Biochemist: The target is a J domain-containing protein from Marinoscillum: MNLRAYLIGKKIDPDRLKSNESDLYKSFNIIFSQMHPDSFTAQKLFLINKLRRKYRLEKEPEENAVKQVKKVKPKIVPRLK

The starting antibody Fv, numbered sequentially along each chain, is: VH: QVQLQQWGAGLLKPSETLSLTCGVYGESVTGSDWSWVRQPPGKRLEWIGEIFNGGSPYYHPSLKSRVTISLDMSKNQFSLNLTSVTAADTAVYFCARDSEQQKGALDPWGQGTLVTVSS VL: DIQMTQSPSFVSASVGDRVTITCRASQGISGELAWYQQKPGKAPKLVIYAASNLASGVPSRFSGSGSGTEFTLTISSLQPEDFATYYCQHRKDDSSFGQGTKLEIK

The two are predicted to dock like this:
Amino acid sequence: MNLRAYLIGKKIDPDRLKSNESDLYKSFNIIFSQMHPDSFTAQKLFLINKLRRKYRLEKEPEENAVKQVKKVKPKIVPRLK
Amino acid sequence: QVQLQQWGAGLLKPSETLSLTCGVYGESVTGSDWSWVRQPPGKRLEWIGEIFNGGSPYYHPSLKSRVTISLDMSKNQFSLNLTSVTAADTAVYFCARDSEQQKGALDPWGQGTLVTVSS
Amino acid sequence: DIQMTQSPSFVSASVGDRVTITCRASQGISGELAWYQQKPGKAPKLVIYAASNLASGVPSRFSGSGSGTEFTLTISSLQPEDFATYYCQHRKDDSSFGQGTKLEIK
């Protein structure tokens, strides 16, 4: 799981966070890559809750809205989403 | 030592706008985040919203359409406006500092302002 | 919204008694739980932050504990100045307060 997906799962808008807190976002990328997501959450708990209020995700990004394309009717190879 | 002192009109008619100001002493208003809380007579405390030290606010969803919290760096103050008041908005209103060191707990608080909306 | 429910609503106790007040959240919260003391006509005063940390200037007879959905405030030996109303508060997404527990002299 990457930082963007983690933030979306916490209902934090990653684009607003990146735009408004670019240094923090870069730091988060480095630190998030070095530990399990649950450890990241535990270490940053109060900051994550504050960022959710400051940069609340109002609508999930389109990629989360795509797809539950079932497998399907067979013949056509599924498209990558 | 940080102290908060608040002021504003305490008696309003229905449909008027509530306007309160909180003066910050002993700290720059840009050094912390700030909240407004109210307490209707005989009822529990109700959190209204906050303003982050960068000037962006976050409001309780039940009040979001009527609330504005603003920061005035030149006067070292923050303020609350609540539009279209009714008798249900009668309460003691408090400003408070959101402490990051205390994990978002509120400390200190202003002295409180009773706002009465006539029925 | 997360509902905060305190119990009991009232405590009648004597000086020297041990008192425990409970706060329950309708869903799990992340330990962003504060306790406040409020006396009539006064602003609330912070007692405990982050579930278990004693605020500056608060006597050591106060303690807090809990996690998830259940939190307690304990006063180990009640003093005359401790008779007040106590509120819990969470800050997970927004904030809400419990309905209060009034601690009265017996």

Structural biologist: All the structures and outcomes here are computed, with each predicted complex judged at its interface rather than measured.

Biochemist: What does VH F52D do?

Structural biologist: It scores below the starting design. VH Phe52, in CDR-H2, rests against target Lys50, Arg53 and Lys54, whereas the aspartate variant has no reliable pose. Although an acid complements their charges, the ring's fit against those long side chains probably matters more.

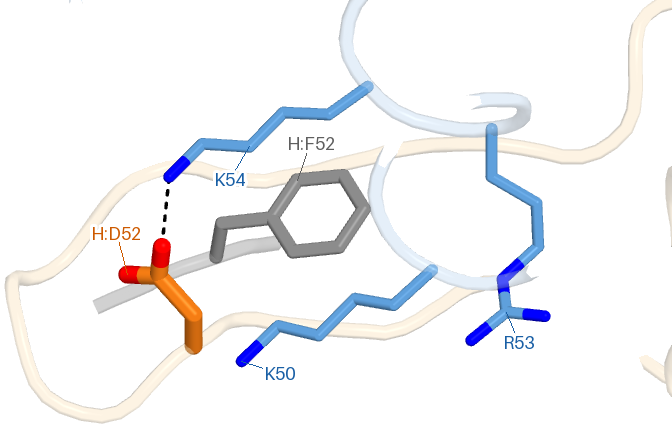
VH F52D beside target Lys50, Arg53 and Lys54, with the old side chain gray, the new one orange and target residues blue. Each close-up shows one of several predicted models, with close polar atoms joined by dashes; the text counts only contacts that most of the models share.

Biochemist: And VH S56D with VL G31A/A50E?

Structural biologist: That combination is computed to be strongly unfavorable. Originally VH Ser56 grazes target Lys54, while VL Gly31 and Ala50 brush target Phe46. The variant cannot be placed confidently. A charge beside that hydrophobic ring may be costly, but no edit is isolated.

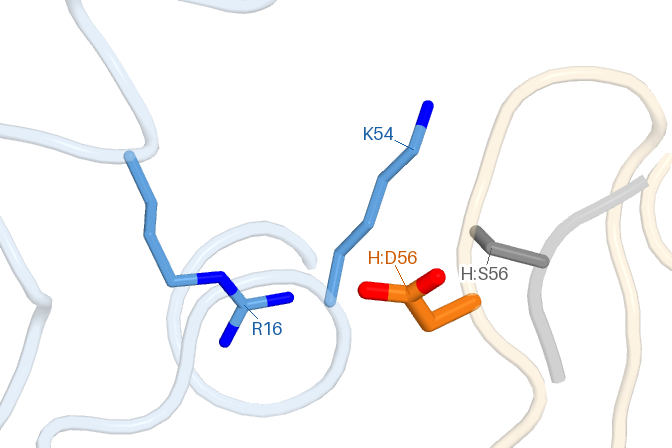
VH S56D overlaid on the earlier pose, near target Arg16 and Lys54.

Biochemist: What about VH S56Q?

Structural biologist: It scores about level with the start, which remains the running best. The pose shifts, and the longer glutamine reaches beyond target Lys54 to Arg16, Asn20 and Tyr55, but only lightly.

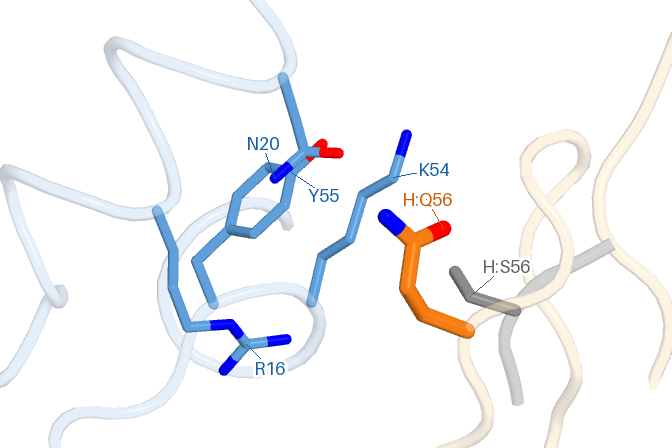
VH S56Q with target Arg16, Asn20, Lys54 and Tyr55.

Biochemist: How does VH D33Y/Y58Q with VL D93Q fare?

Structural biologist: It scores far below the running best, without a dependable pose. The edits remove salt bridges from VH Asp33 to target Lys50 and from VL Asp93 to target Arg52, plus the VH Tyr58 ring against target Arg53. Losing acids plausibly hurts on such a basic surface.

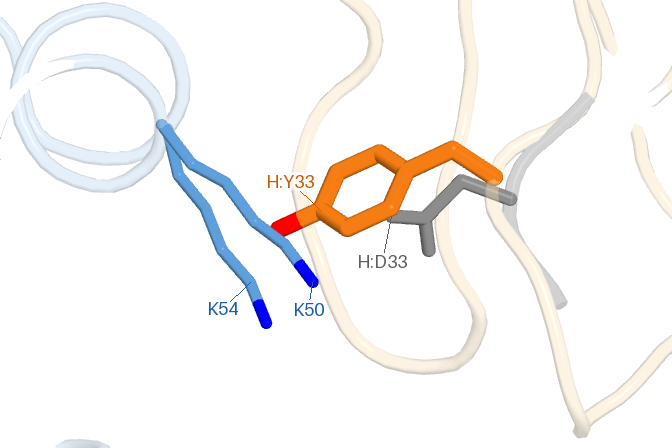
VH D33Y overlaid on the earlier pose, near target Lys50 and Lys54.

Biochemist: What happens with VL E32M?

Structural biologist: This edit is computed to be favorable and becomes the running best. In CDR-L1, VL Glu32 lies against target Phe46 and hydrogen-bonds to Asn49. Methionine gives up that bond but nestles against target Leu45, Phe46 and Asn49, suggesting that this patch prefers a flexible, nonpolar partner. VH Glu50 also gains packing against target Arg53.

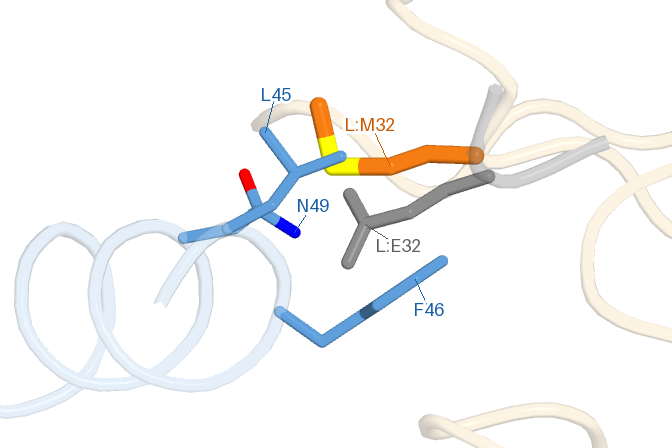
VL E32M with target Leu45, Phe46 and Asn49.

Biochemist: Then VH D33E/N53H/K103R with VL M32L?

Structural biologist: The variant falls far below the running best. These positions meet target Lys50, Lys54, Phe46 and the Leu45 patch, respectively, and afterward no pose is trustworthy. Most of the swaps are conservative, so side-chain length and shape may matter, though the culprit is unclear.

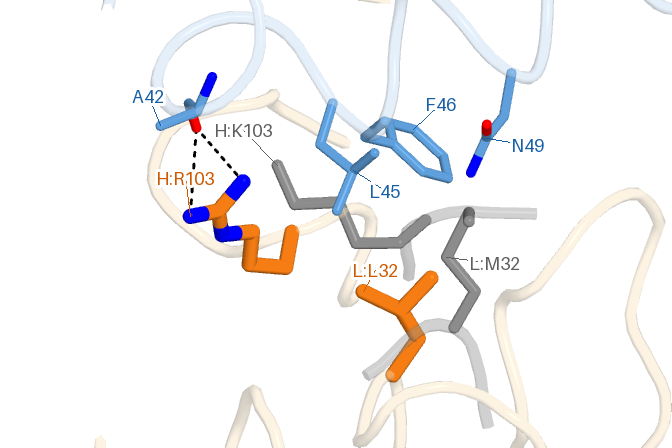
VL M32L and VH K103R near target Ala42, Leu45, Phe46 and Asn49.

Biochemist: And VH E100Y/K103F with VL M32E?

Structural biologist: They are computed to be very unfavorable. In the running best's CDR-H3, VH Glu100 skims target Lys50 and VH Lys103 leans on target Phe46. The variant has no clear placement. Returning charge to VL position 32 probably contributes, given the earlier benefit of methionine.

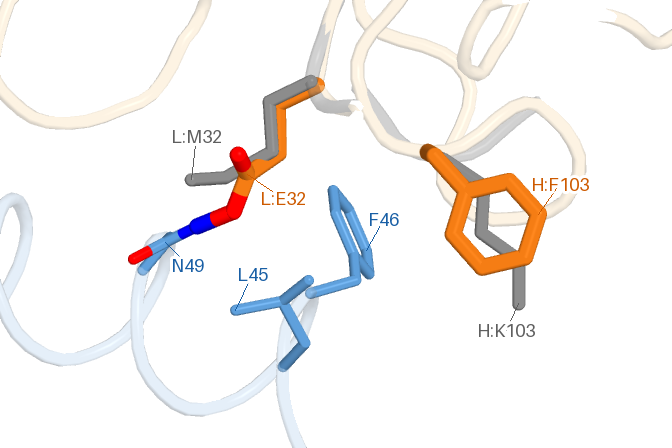
VL M32E and VH K103F near target Leu45, Phe46 and Asn49.

Biochemist: What comes of VH E50L/E100Y/K103R with VL D93H?

Structural biologist: It scores well below the running best, and its pose is uncertain. VH Glu50 can no longer form its salt bridge with target Arg53, nor VL Asp93 its bridges with target Arg52 and Arg56. With VH Glu100 also gone, much of the charge complementarity is presumably lost.

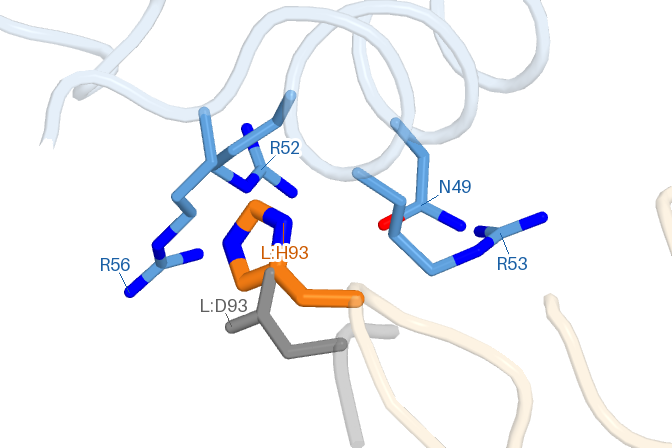
VL D93H overlaid on the earlier pose, near target Asn49, Arg52, Arg53 and Arg56.

Biochemist: How about VH Y58L/A105S with VL D93G?

Structural biologist: This set is computed to be unfavorable. The pose moves, although VH Leu58 still meets target Arg53 as tyrosine does, and VH position 105 makes no lasting contact either way. VL Gly93 only brushes target Asn49, Arg53 and Arg56, so losing the aspartate's salt bridges is the likeliest cost.

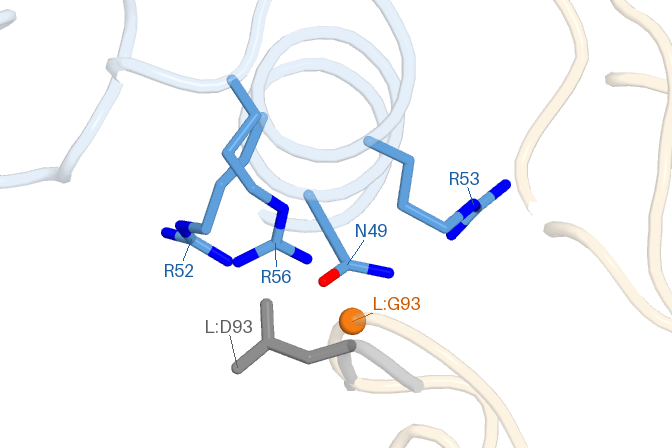
VL D93G with target Asn49, Arg52, Arg53 and Arg56.

Biochemist: And VH E50A/F52E/N53W with VL R91K?

Structural biologist: That scores far below the running best, with no convincing pose. It removes both the acid and the Phe52 ring that VH presents to target Arg53, and adds bulk near target Lys54. VL Arg91 hydrogen-bonds through backbone to target Asn49 and Arg53, which lysine could in principle preserve, so I suspect the VH edits.

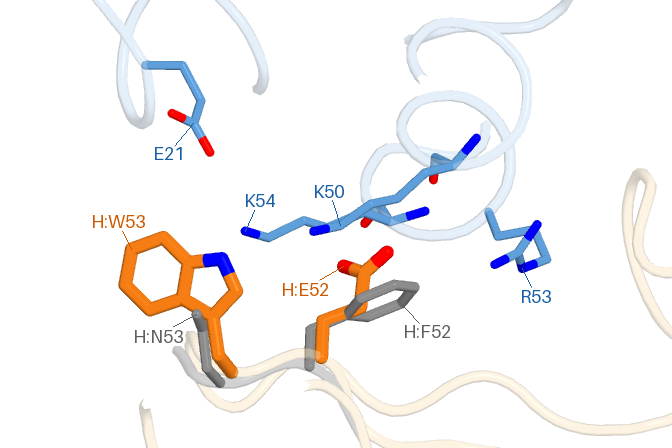
VH F52E/N53W overlaid on the earlier pose, near target Glu21, Lys50, Arg53 and Lys54.

Biochemist: What does VH Y58F change?

Structural biologist: The outcome is essentially neutral, so the running best stands. Phenylalanine keeps the packing against target Arg53 and adds Arg56. The tyrosine hydroxyl appears dispensable.

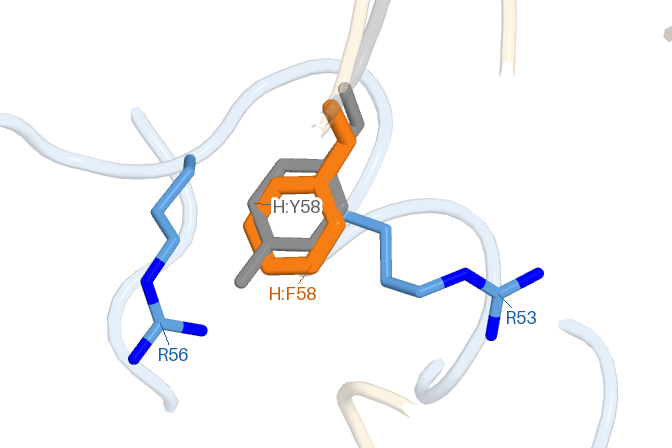
VH Y58F with target Arg53 and Arg56.

Biochemist: What about VH S56Q/Y58W/G104S with VL S30Y?

Structural biologist: It scores above the running best and replaces it. VH Gln56 now presses against target Lys54, and VH Trp58 spans target Arg53 and Arg56, where a broad ring suits arginine's flat, charged end. VH Ser104 adds a hydrogen bond to target Arg53, which glycine lacks, and VL Tyr30 takes over serine's contact with target Leu45. No edit gets sole credit, and S56Q alone is neutral in the starting design.

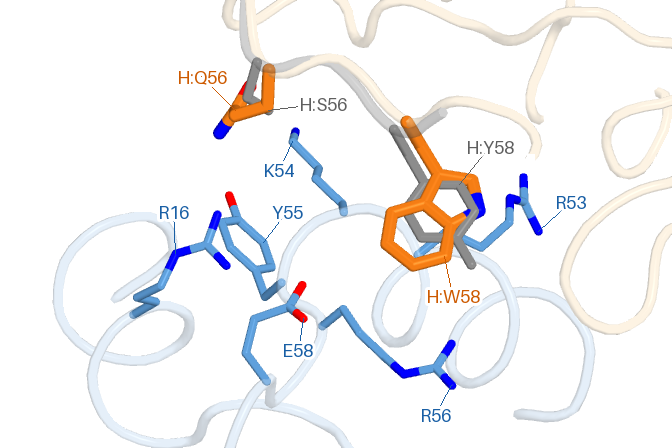
VH Y58W/S56Q with target Arg16, Arg53, Lys54, Tyr55, Arg56 and Glu58.

Biochemist: Then VH D33L/E50P/N53L with VL Y30F?

Structural biologist: The result is computed to be strongly unfavorable, with the placement unresolved. The VH edits remove salt bridges to target Lys50 and Arg53 and a hydrogen bond to Lys54. Those losses seem more serious than dropping the VL Tyr30 hydroxyl near target Leu45.

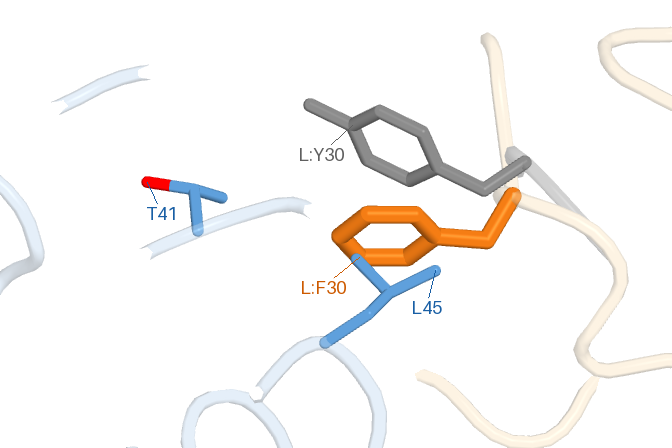
VL Y30F overlaid on the earlier pose, near target Thr41 and Leu45.

Biochemist: And VL K92V?

Structural biologist: It scores below the running best. Valine keeps this CDR-L3 position's backbone hydrogen bond to target Asn49 and adds one to Arg53, while VL Asp93 gains a salt bridge to target Arg56. However, VH Ser104 loses its bond to target Arg53. These mixed changes don't clearly explain the decline.

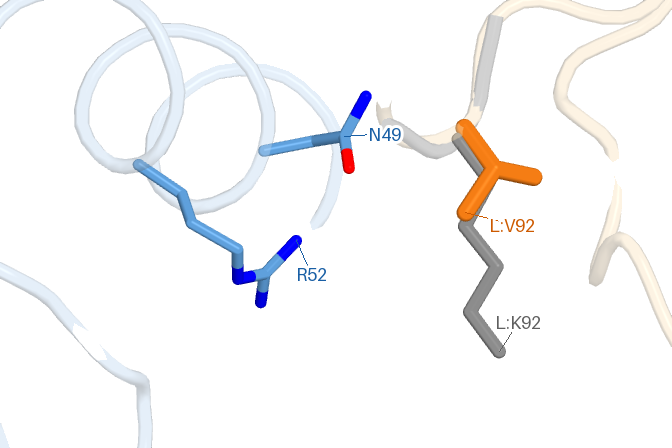
VL K92V with target Asn49 and Arg52.

Biochemist: How does VH W58S with VL Y30S/M32E do?

Structural biologist: It is computed to be highly unfavorable. VH Ser58 hydrogen-bonds to the backbone of target Arg53 but loses the ring's packing on Arg53 and Arg56. VL Ser30 still meets target Leu45, whereas VL Glu32 leaves it and hydrogen-bonds to Asn49. VL Arg91 and Lys92 lose their backbone bonds to target Asn49, though VL Arg91 gains one to target Arg53. The new polar contacts apparently cannot replace what is lost.

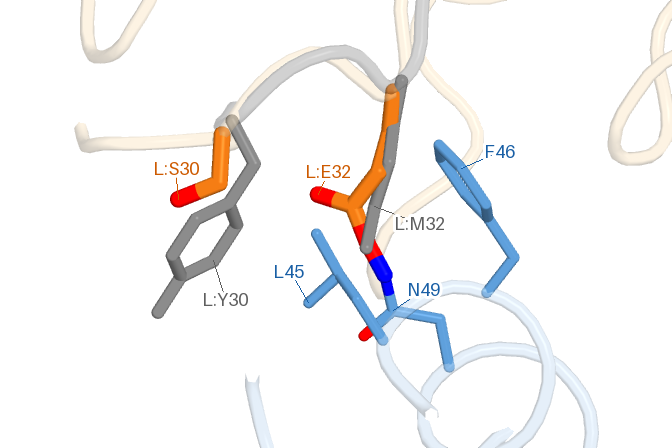
VL M32E/Y30S with target Leu45, Phe46 and Asn49.

Biochemist: What about VH P57T with VL G31K/K92V?

Structural biologist: This variant scores above the running best and is carried forward. VH Thr57 grazes target Arg53, where proline has no steady contact, and VL Lys31 brushes target Phe46 much as glycine does. VL Val92 trades the backbone bond to target Asn49 for light contact with Asn49 and Arg53. Elsewhere, VH Gln56 gains packing on target Tyr55, and VL Asp93 bridges to target Arg56. Since K92V alone is unfavorable, the benefit seems to need one or both accompanying edits, perhaps through loop adjustments.

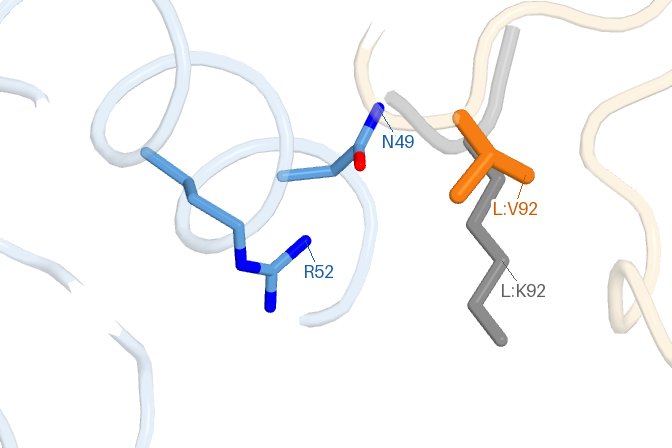
VL K92V near target Asn49 and Arg52.

Biochemist: And VH T57P/K103F with VL M32E?

Structural biologist: That lands far below the running best. VH Phe103 meets target Phe46 as lysine does, but VH Pro57 and VL Glu32 lose touch with target Arg53 and Leu45, respectively. The pose shifts, separating VH Gln56 from target Tyr55 and breaking VL Arg91's backbone bond to target Asn49. VL Glu32 again hydrogen-bonds to target Asn49, apparently a poor trade for methionine's packing.

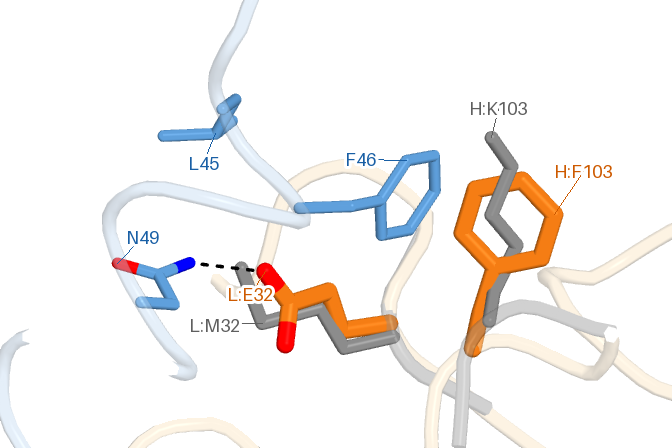
VL M32E and VH K103F with target Leu45, Phe46 and Asn49.

Biochemist: What does VH F52W with VL M32W/V92S give?

Structural biologist: It is computed to be markedly unfavorable, and no pose is credible. VL Val92 has only light contacts to lose. The tryptophans may be too bulky where VH Phe52 fits against target Lys50, Arg53 and Lys54 and VL Met32 against target Leu45, Phe46 and Asn49.

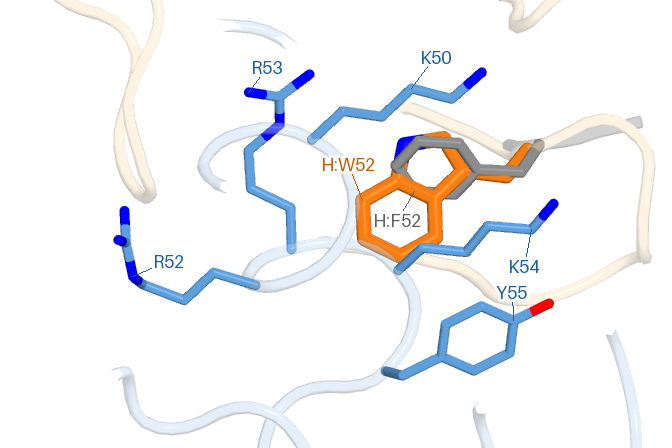
VH F52W overlaid on the earlier pose, near target Lys50, Arg52, Arg53, Lys54 and Tyr55.

Biochemist: Which design is best overall?

Structural biologist: The one carrying VH S56Q/P57T/Y58W/G104S and VL S30Y/G31K/E32M/K92V. It scores far above the start, with a confidently predicted interface: VH: QVQLQQWGAGLLKPSETLSLTCGVYGESVTGSDWSWVRQPPGKRLEWIGEIFNGGQTWYHPSLKSRVTISLDMSKNQFSLNLTSVTAADTAVYFCARDSEQQKSALDPWGQGTLVTVSS VL: DIQMTQSPSFVSASVGDRVTITCRASQGIYKMLAWYQQKPGKAPKLVIYAASNLASGVPSRFSGSGSGTEFTLTISSLQPEDFATYYCQHRVDDSSFGQGTKLEIK

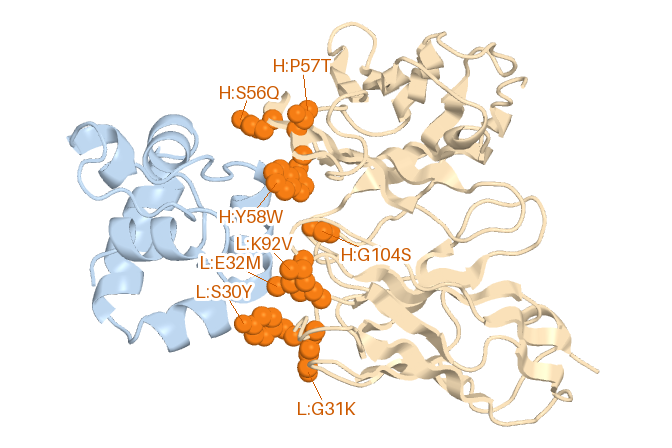
The final complex, with the target pale blue, the binder pale orange and side chains that differ from the start as orange spheres.

Biochemist: So what does this target want from a binder?

Structural biologist: The predictions favor acids and aromatic rings against its basic helical face. VH Asp33 and Glu100 pair with target Lys50, VH Glu50 with target Arg53, and VL Asp93 with target Arg52 and Arg56. VH Phe52 and Trp58 supply the rings, supported by VH Gln56 against target Lys54 and Tyr55 and by VH Ser104's hydrogen bond to target Arg53.

At target Leu45 and Phe46, they favor nonpolar packing, most clearly from VL Met32, alongside VL Tyr30, VL Ala50 and the aliphatic stem of VH Lys103.

They argue against an acid at VH position 52 or VL position 32. Stripping the salt-bridging acids, shrinking VH Trp58, or putting tryptophan at VH 52 and VL 32 also looks unfavorable, though that evidence comes only from combined edits.